An acidic side chain set among leucines on a helix is the most distinctive feature of this site, because any binder that covers it has to satisfy a charge and a greasy surface together. The target is nucleoid-associated protein BWX81_00619 from Spirochaetota, and the binder is a nanobody of 116 residues. Every structure and every outcome described here is computed; none has been measured.

Target sequence: MDLSNIFDMLKNPQALKMQAEEMQRKINAIRATGQAGGGMVKITLSGNMELLECLISPELSDIKDIPLLQDLIRAAHHDAAEKIKEAIQKEFAGSLGEFSTGIPFGNFPGNFKGTEV

Starting nanobody sequence: EVQLVESGGGLVQAGGSLRLSCAASGSISNYFMVGWYRQAPGKQRVVVASIHRKGSTIYSNSVKGRFTISRDNAKNTVYLQMNSLKPEDTAVYYCWLEKFYPSDYWGQGTQVTVSS

The predicted pose of the binder on its target:
Amino acid sequence: MDLSNIFDMLKNPQALKMQAEEMQRKINAIRATGQAGGGMVKITLSGNMELLECLISPELSDIKDIPLLQDLIRAAHHDAAEKIKEAIQKEFAGSLGEFSTGIPFGNFPGNFKGTEV
Amino acid sequence: EVQLVESGGGLVQAGGSLRLSCAASGSISNYFMVGWYRQAPGKQRVVVASIHRKGSTIYSNSVKGRFTISRDNAKNTVYLQMNSLKPEDTAVYYCWLEKFYPSDYWGQGTQVTVSS
């Protein structure tokens, strides 16, 4: 057995598979809600970017400007997607040891040292 | 970065009118949305009026017919004319600018109090 637990995990295919599956499970569990128009459209995405909910305010019920509604939906989705990216980055920073087994010998950003921030 | 300064709030009797102004430190003409939201004591912020970059306006049902939003792109200013004010309109009113990407800009707010 190697002296480094990290290198042992990189050489163990079953440990790599388990860590990858747990990372995917954590990503799948992430949710974020984006909004546009001050909240008149809200979109909730999962960590896999699946659209879970699209809420359109009743105050838009008489909207005739379809391009406006389309813009609001696109903006809310963008906001949700950015929040998902941030949540994933925070999850990886907080799981430095678990993440290292999913990427054989990669360059990790300096954010590994800031995982607790 | 655009800074927003609200003004025009104050104390007014029910049935009265106020006009809020929001001066922006830069151009407002290309923002995706510009508008006003309010936060009453103990409640969440809600949007009361907004203007899309192409001119369409949206009003909450609670203020339709009483409030009018407008803007002056040459002066980088957004206005909210509030008529027929009710005690339930009492709130801190915030101006806001929203970019399509990535983030919104918010003012510090102006207090509006409507006495019964």

Residues are numbered sequentially along each chain, not by an antibody scheme. The acidic residue is the target's D71. Around it on the helices lie L68, L72, R74, A75 and H78, with P58, E59 and L60 nearby. A loop holding G37 and G38 leads into a strand with M40, and D65 sits in another loop. The site therefore offers greasy patches, exposed glycine backbone and several charges. The starting nanobody has no reliable predicted placement on the target, so its original contacts are unknown. It serves as the first reference, and each step is compared with the reference of the moment.

The first step combines H52F + I58L, both in CDR2, with Y101A in CDR3. Together they are predicted to be tolerated, with no real change, and the reference stays as it is. In the modelled complex, F52 rests against the target's L68 and L72, L58 reaches M40, L60 and L68, and A101 meets D79. Greasy side chains suit those leucines, but the small A101 offers little surface, which may offset the benefit.

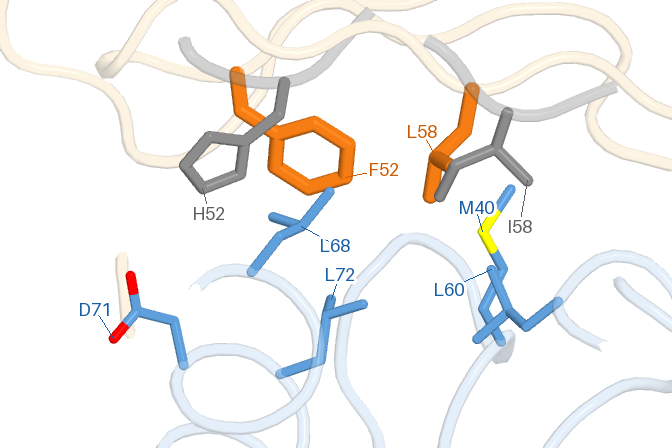
Close-up of H52F and I58L near the target's M40, L60, L68, D71 and L72, with the old side chains in gray, the new ones orange and the target's residues blue. Dashes in these pictures mark polar contacts in a single prediction; the text follows the consensus of the predictions, so the two can differ.

The next step pairs S56E in CDR2 with F100Y in CDR3. The predicted effect is neutral, and neither replacement is carried forward. Neither the old nor the new side chains have a dependable position, so the contacts cannot explain the result. In principle, E56 adds negative charge and Y100 adds a hydroxyl to an aromatic ring.

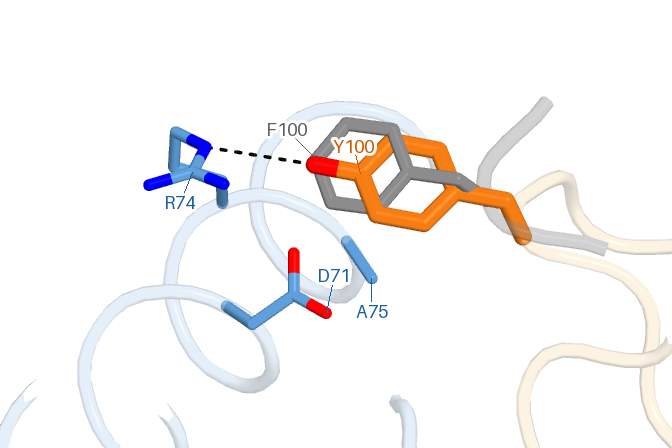
Close-up of F100Y, with the target's D71, R74 and A75 drawn.

H52Y + S56T in CDR2 and Y101F in CDR3 come next. The set is predicted to be advantageous, and all three replacements enter the reference. Y52 now lies against the target's D65, P67, L68 and D71, and hydrogen-bonds to D71 and to the backbone of P67. T56 hydrogen-bonds to D65 and touches L68, while F101 sits against E82. A likely reason is that tyrosine brings both an aromatic ring and a polar group to a mixed surface, though the step does not separate the three contributions.

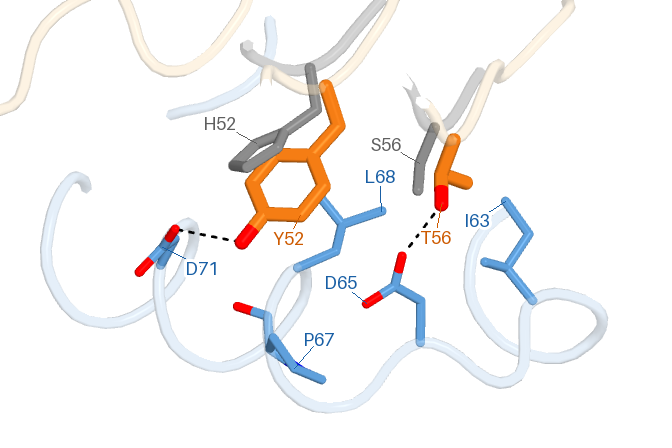
Close-up of H52Y and S56T, with the target's I63, D65, P67, L68 and D71 drawn.

F32K in CDR1 joins E98S in CDR3. The pair is predicted to be tolerated, leaving the level about the same, and the reference is kept. F32 had covered the target's D71, L72 and A75; K32 keeps only D71, now through a salt bridge. E98 had touched A36 and hydrogen-bonded to the backbone of G37, and S98 holds neither contact. The binder also shifts, with Y37 picking up a hydrogen bond to the G37 backbone. The new charge pairing may compensate for some of the lost contact.

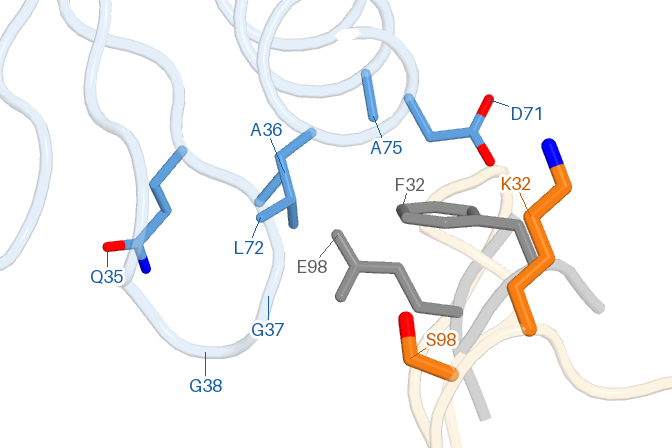
Close-up of F32K and E98S, with the target's Q35, A36, G37, G38, D71, L72 and A75 drawn.

M33Y in CDR1 is then combined with the same E98S. The modelled interaction gets weaker, so the reference does not change. M33 had rested on the target's L72, whereas Y33 turns up against G37, and S98 again drops the contacts of E98. The pose moves: Y52 gains L72 but loses D65 and its hydrogen bond to D71. The bulkier Y33 may be what disturbs the neighbouring contacts, but the step cannot prove it.

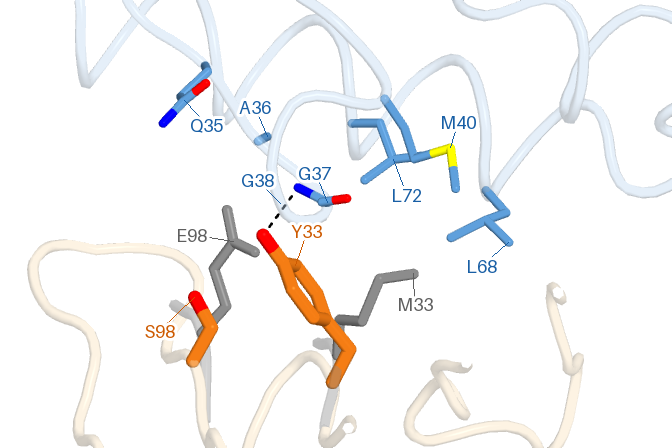
Close-up of M33Y and E98S, with the target's Q35, A36, G37, G38, M40, L68 and L72 drawn.

One replacement from each CDR follows: F32L, Y52F and F100L. The predicted effect is negative, and none is kept. L32 retains only D71 of the three target residues F32 touched. F52 settles against I63, L68 and L72, without either hydrogen bond of Y52. L100 keeps D71, R74 and A75 but loses H78. Phenylalanine has no hydroxyl with which to replace the lost hydrogen bonds, a plausible part of the decline alongside the two smaller side chains.

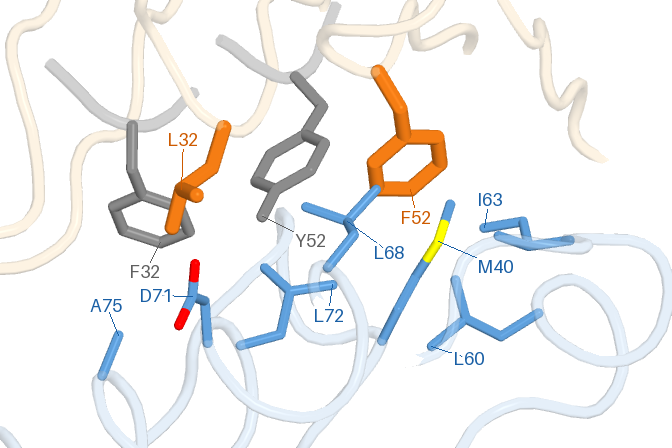
Close-up of Y52F and F32L, with the target's M40, L60, I63, L68, D71, L72 and A75 drawn.

Y52N + T56R in CDR2 and E98Q in CDR3 form the next step. This set is predicted to be severely damaging, and the reference stands. No reliable placement remains, so the new side chains cannot be assigned contacts. At stake are Y52's contacts around D65, L68 and D71, T56's hydrogen bond to D65, and E98's hold on the G37 backbone. Asparagine lacks the aromatic surface of tyrosine, which may contribute to the loss.

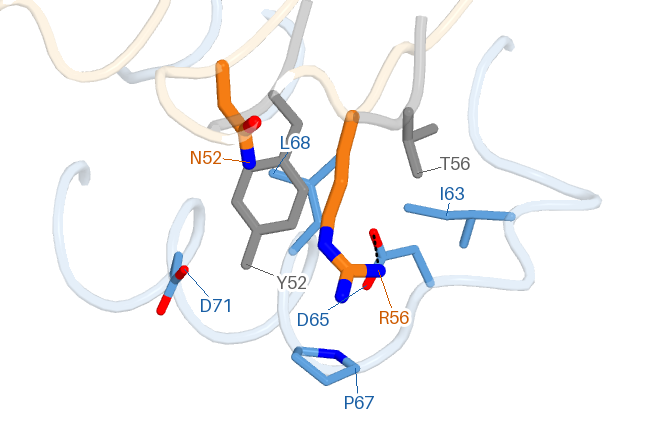
Close-up of Y52N and T56R, with the target's I63, D65, P67, L68 and D71 drawn.

Within CDR3, E98L is paired with F100N. The modelled interaction gets much weaker, and both replacements are dropped. E98 had bonded to the G37 backbone, and F100 had covered the target's D71, R74, A75 and H78; the variant has no dependable pose in which to see what follows. The chemistry is inverted at both sites, since leucine cannot make the side-chain hydrogen bond and asparagine gives up the aromatic ring.

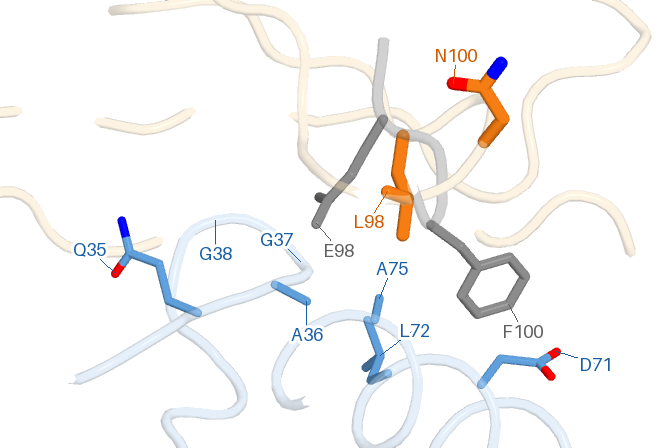
Close-up of E98L and F100N, with the target's Q35, A36, G37, G38, D71, L72 and A75 drawn.

Three CDR2 positions change at once in Y52L + T56V + I58T. The predicted effect is strongly negative, so the reference remains in place. Y52 and T56 had supplied hydrogen bonds to the acidic residues, while I58 rested on the target's M40 and L68. None of the new side chains can be placed with confidence. Leucine and valine cannot form side-chain hydrogen bonds, a likely handicap beside D65 and D71, though the share of each replacement is unknown.

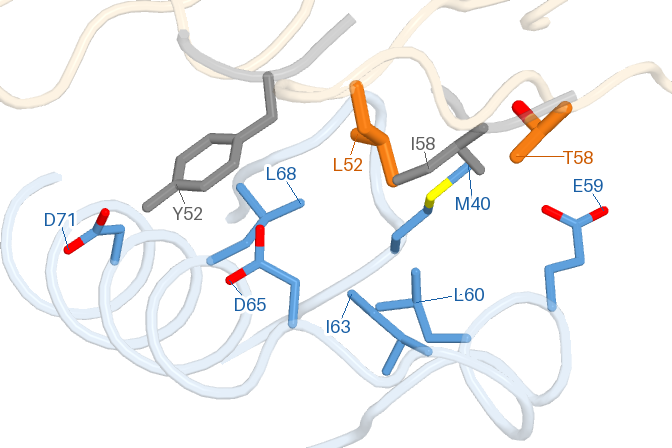
Close-up of Y52L and I58T, with the target's M40, E59, L60, I63, D65, L68 and D71 drawn.

T57I in CDR2 and F100L in CDR3 are tried together. They are predicted to be tolerated, with about the same result, and the reference is retained. T57 had only grazed the target's I63, and I57 makes no lasting contact. L100 still covers D71 and A75 but loses R74 and H78. Meanwhile F101 gains R74, which may make up for part of what the smaller L100 leaves uncovered.

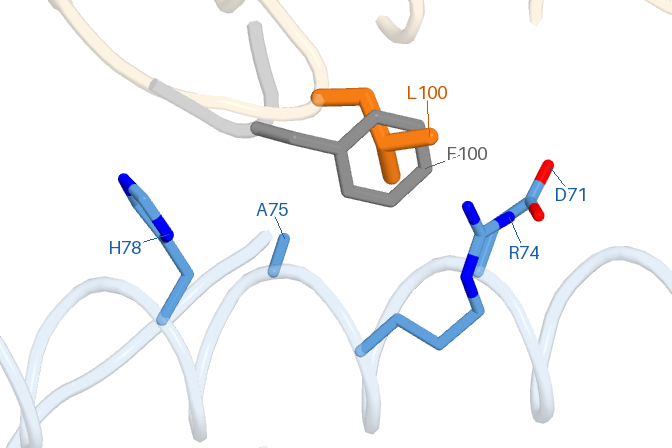
Close-up of F100L, with the target's D71, R74, A75 and H78 drawn.

Y52K and Y59N, both in CDR2, make up the following step. It is predicted to be heavily damaging, and neither is carried forward. Y52 had bridged the target's D65, P67, L68 and D71, and Y59 had merely brushed E59. The variant loses its confident placement. A lysine could in principle pair with D71, but it lacks an aromatic ring, so charge alone may be a poor substitute here.

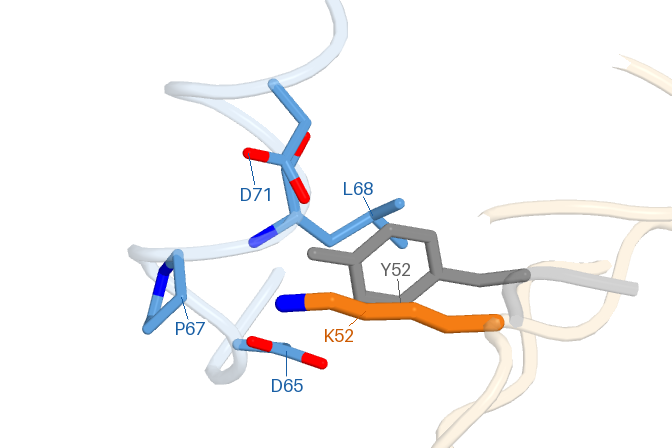
Close-up of Y52K, with the target's D65, P67, L68 and D71 drawn.

T57I returns, this time with D104E in CDR3. The pair is predicted to be advantageous, and both replacements join the reference. I57 only skims the target's I63, as T57 did. D104 had no lasting contact, while E104 lightly meets Q35 and G38. Nearby, W96 now lies against G38 and E98 hydrogen-bonds to its backbone, although Y52 gives up D65. Glutamate's longer side chain may help it reach the glycine loop, but the direct contacts are slight and the credit stays shared.

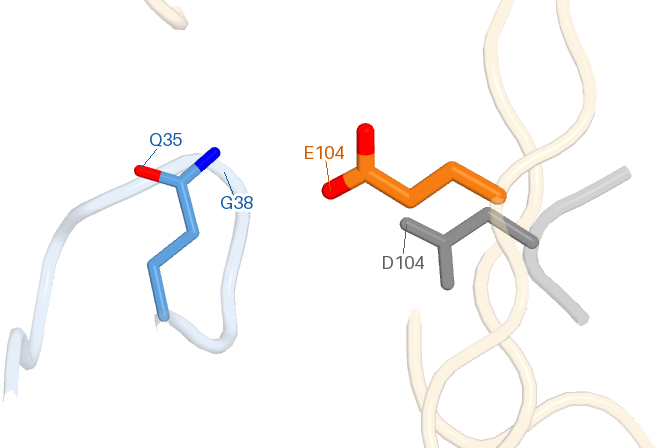
Close-up of D104E, with the target's Q35 and G38 drawn.

Y52H in CDR2 is now combined with E104D, which restores the earlier CDR3 residue. The modelled interaction gets weaker, and the reference keeps Y52 and E104. Y52 had touched the target's L68 and D71 and hydrogen-bonded to D71; H52 retains only L68. D104 again loses the light contacts with Q35 and G38. I58 gains L60 and M33 gains M40, yet these do not offset the change. Histidine's smaller ring may cover this patch less well.

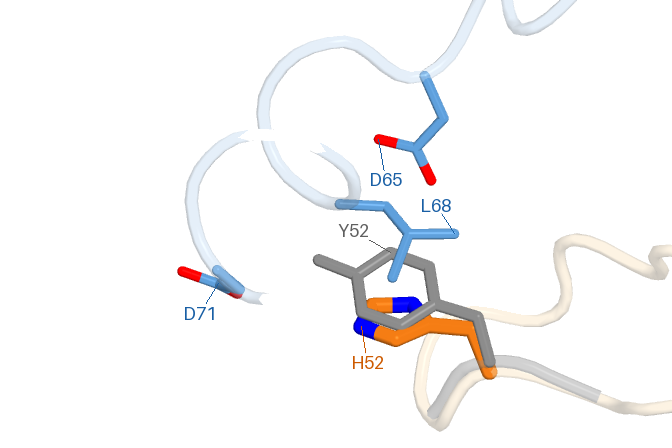
Close-up of Y52H, with the old binder laid onto the new pose and the target's D65, L68 and D71 drawn.

Y52L + Y59S in CDR2 meet F100Y in CDR3. The predicted effect is strongly negative, and the reference is unchanged. Y52 had engaged L68 and D71, Y59 had skimmed E59, and F100 had covered D71, R74 and A75 on the target. With no trustworthy pose, the new contacts are unknown. Leucine removes both the ring and the hydroxyl at position 52, a reasonable but unisolated explanation.

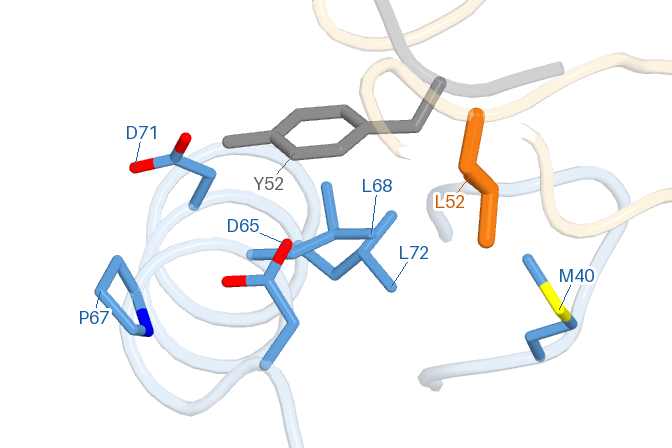
Close-up of Y52L, with the target's M40, D65, P67, L68, D71 and L72 drawn.

K54S in CDR2 is paired with P102G in CDR3. The modelled interaction gets stronger, and both replacements enter the reference. K54 had no lasting contact, whereas S54 hydrogen-bonds to the target's D65. G102 gives up P102's contacts with A75, H78 and D79. The pose shifts: F32 reaches L68, and Y52 trades D71 for G37 and L72. The new polar contact at D65 may help, but the accompanying shift means that neither replacement can claim the gain.

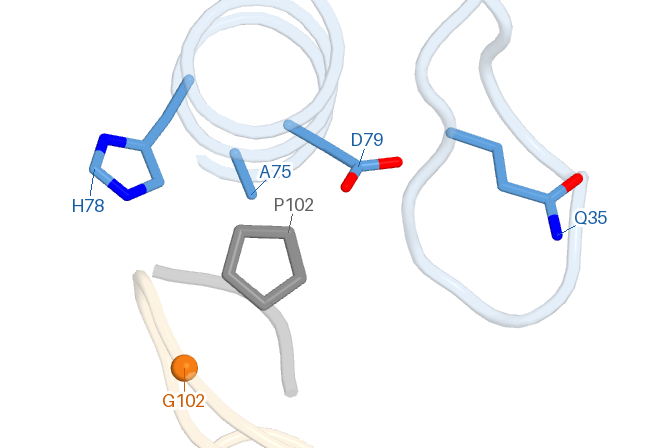
Close-up of P102G, with the target's Q35, A75, H78 and D79 drawn.

Y59G in CDR2 is joined by F100Y + F101M in CDR3. The set is predicted to be damaging, and the reference is left alone. G59 still brushes the target's E59. Y100 keeps D71 and A75 and gains a hydrogen bond to R74, while M101 holds the same R74, A75 and H78 as F101. The direct contacts therefore do not explain the decline. Elsewhere F32 loses L68, M33 loses G37 and V47 loses G38, which may matter more.

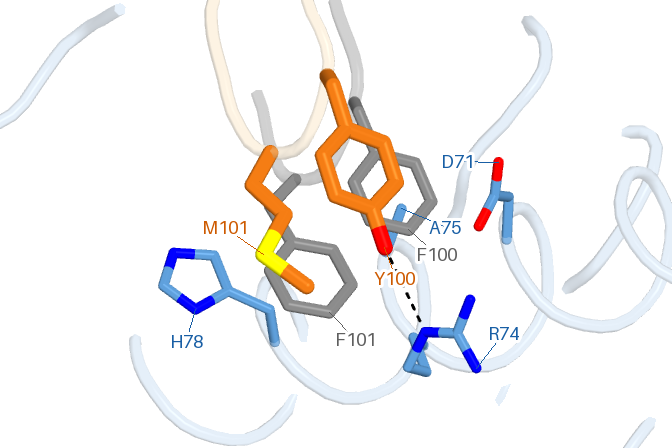
Close-up of F101M and F100Y, with the old binder laid onto the new pose and the target's D71, R74, A75 and H78 drawn.

The same CDR3 pair changes again, as F100V + F101T. The predicted effect is strongly negative, and neither replacement is adopted. V100 keeps only D71 of the target's D71, R74 and A75. T101 holds on to H78, partly through a hydrogen bond from its own backbone, but loses R74 and A75. Y52 regains D71 while losing G37 and L72. Two small side chains in place of two aromatic rings probably leave too much of the helix uncovered.

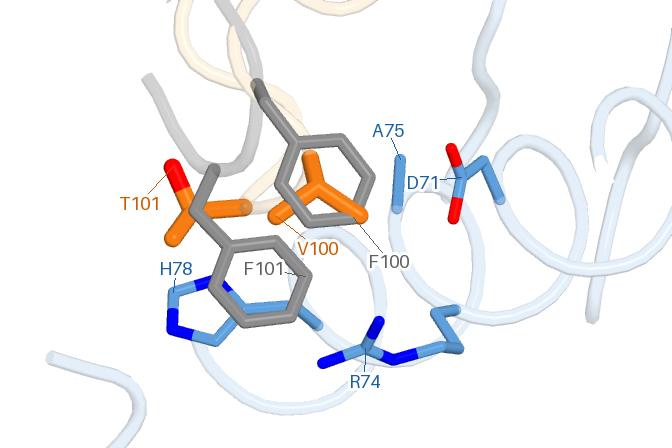
Close-up of F101T and F100V, with the target's D71, R74, A75 and H78 drawn.

N30S + M33F in CDR1 are combined with F100L in CDR3. The modelled interaction gets weaker, and the reference carries on unaltered. Position 30 has no lasting contact before or after. F33 actually spreads from G37 to M40, L68 and L72 on the target, but L100 shrinks to D71 alone. Y52 recovers D65 and D71 yet loses G37 and L72, and F32 loses L68. The larger F33 may gain its contacts at its neighbours' expense.

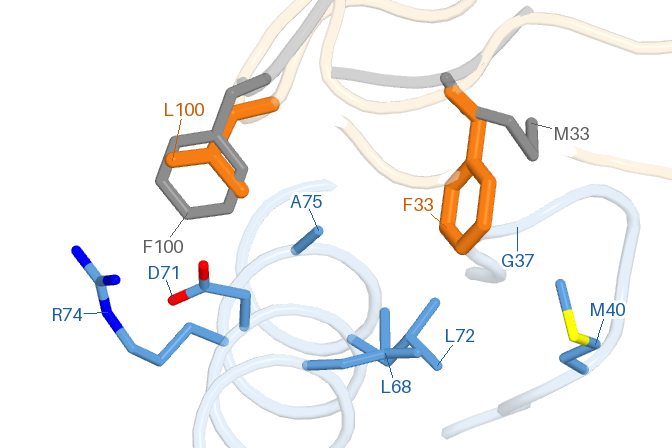
Close-up of M33F and F100L, with the target's G37, M40, L68, D71, L72, R74 and A75 drawn.

Y52D + I58A in CDR2 are tried with E98R in CDR3. The set is predicted to be severely damaging, and none of it is kept. Y52 had rested on the target's G37, L68 and L72, I58 on M40 and L60, and E98 had hydrogen-bonded to the G37 backbone. No confident placement survives. An aspartate at position 52 is a poor match for leucines and adds negative charge near D65 and D71, though the other two changes may contribute as well.

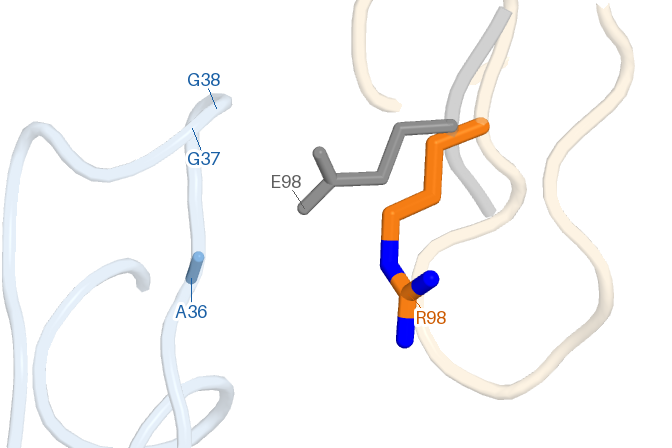
Close-up of E98R, with the variant laid onto the earlier design's pose and the target's A36, G37 and G38 drawn.

With all the steps told, the best design is the reference completed by K54S + P102G. Relative to the start it carries H52Y, K54S, S56T, T57I, Y101F, P102G and D104E. It is predicted to be far better than the starting nanobody, and its modelled interface is held with moderate confidence. Whether it binds in reality is unknown.

Final nanobody sequence: EVQLVESGGGLVQAGGSLRLSCAASGSISNYFMVGWYRQAPGKQRVVVASIYRSGTIIYSNSVKGRFTISRDNAKNTVYLQMNSLKPEDTAVYYCWLEKFFGSEYWGQGTQVTVSS

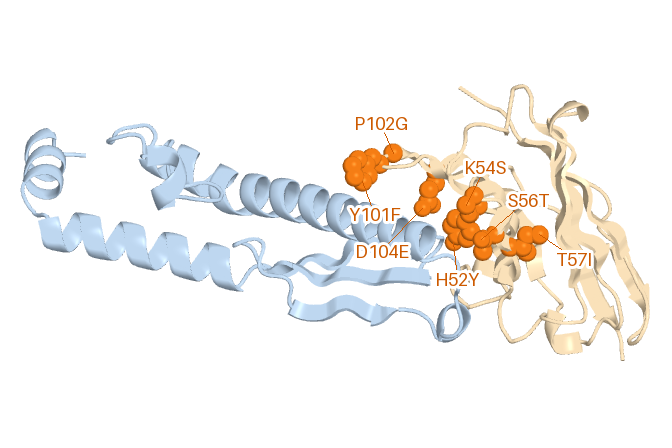
The whole final complex, with the target in pale blue, the binder in pale orange and the side chains that differ from the start shown as orange spheres.

What this target wants, as far as the predictions go, is a broad greasy and aromatic surface with a few well-placed polar groups. Position 52 carries the most evidence. The predictions favor tyrosine, which in the final model covers G37, L68 and L72. Against references containing Y52, phenylalanine and histidine appear in weaker sets, while asparagine, leucine, lysine and aspartate appear in far weaker ones. Other replacements were always present, so the pattern is strong but not isolated.

In CDR3, positions 100 and 101 favor phenylalanine, which covers D71, R74, A75 and H78 between them. Leucine at 100 is tolerated in one combination and belongs to weaker sets in others; small or polar side chains there are best avoided. Methionine at 101 keeps the contacts but sits in a weaker set. At position 98, glutamate suits the exposed backbone of G37. Serine has a mixed showing, and glutamine, leucine and arginine occur only in sets that fare far worse.

In CDR1, F32 suits the surface around L68, D71 and L72, though lysine is tolerated in one pairing. M33 looks worth keeping, since larger aromatic residues there accompany weaker predictions even when they add contacts. In CDR2, I58 provides a greasy contact with M40 and L60, and threonine or alanine there appears only in badly damaged sets. Small hydroxyl side chains at 54 and 56 suit D65, although the benefit of S54 cannot be separated from that of G102. Likewise, I57 and E104 arrive together and touch the target only lightly, so their roles remain uncertain. The safest course the predictions support is to keep Y52, the F100 and F101 pair and E98, and to change the surrounding positions one at a time.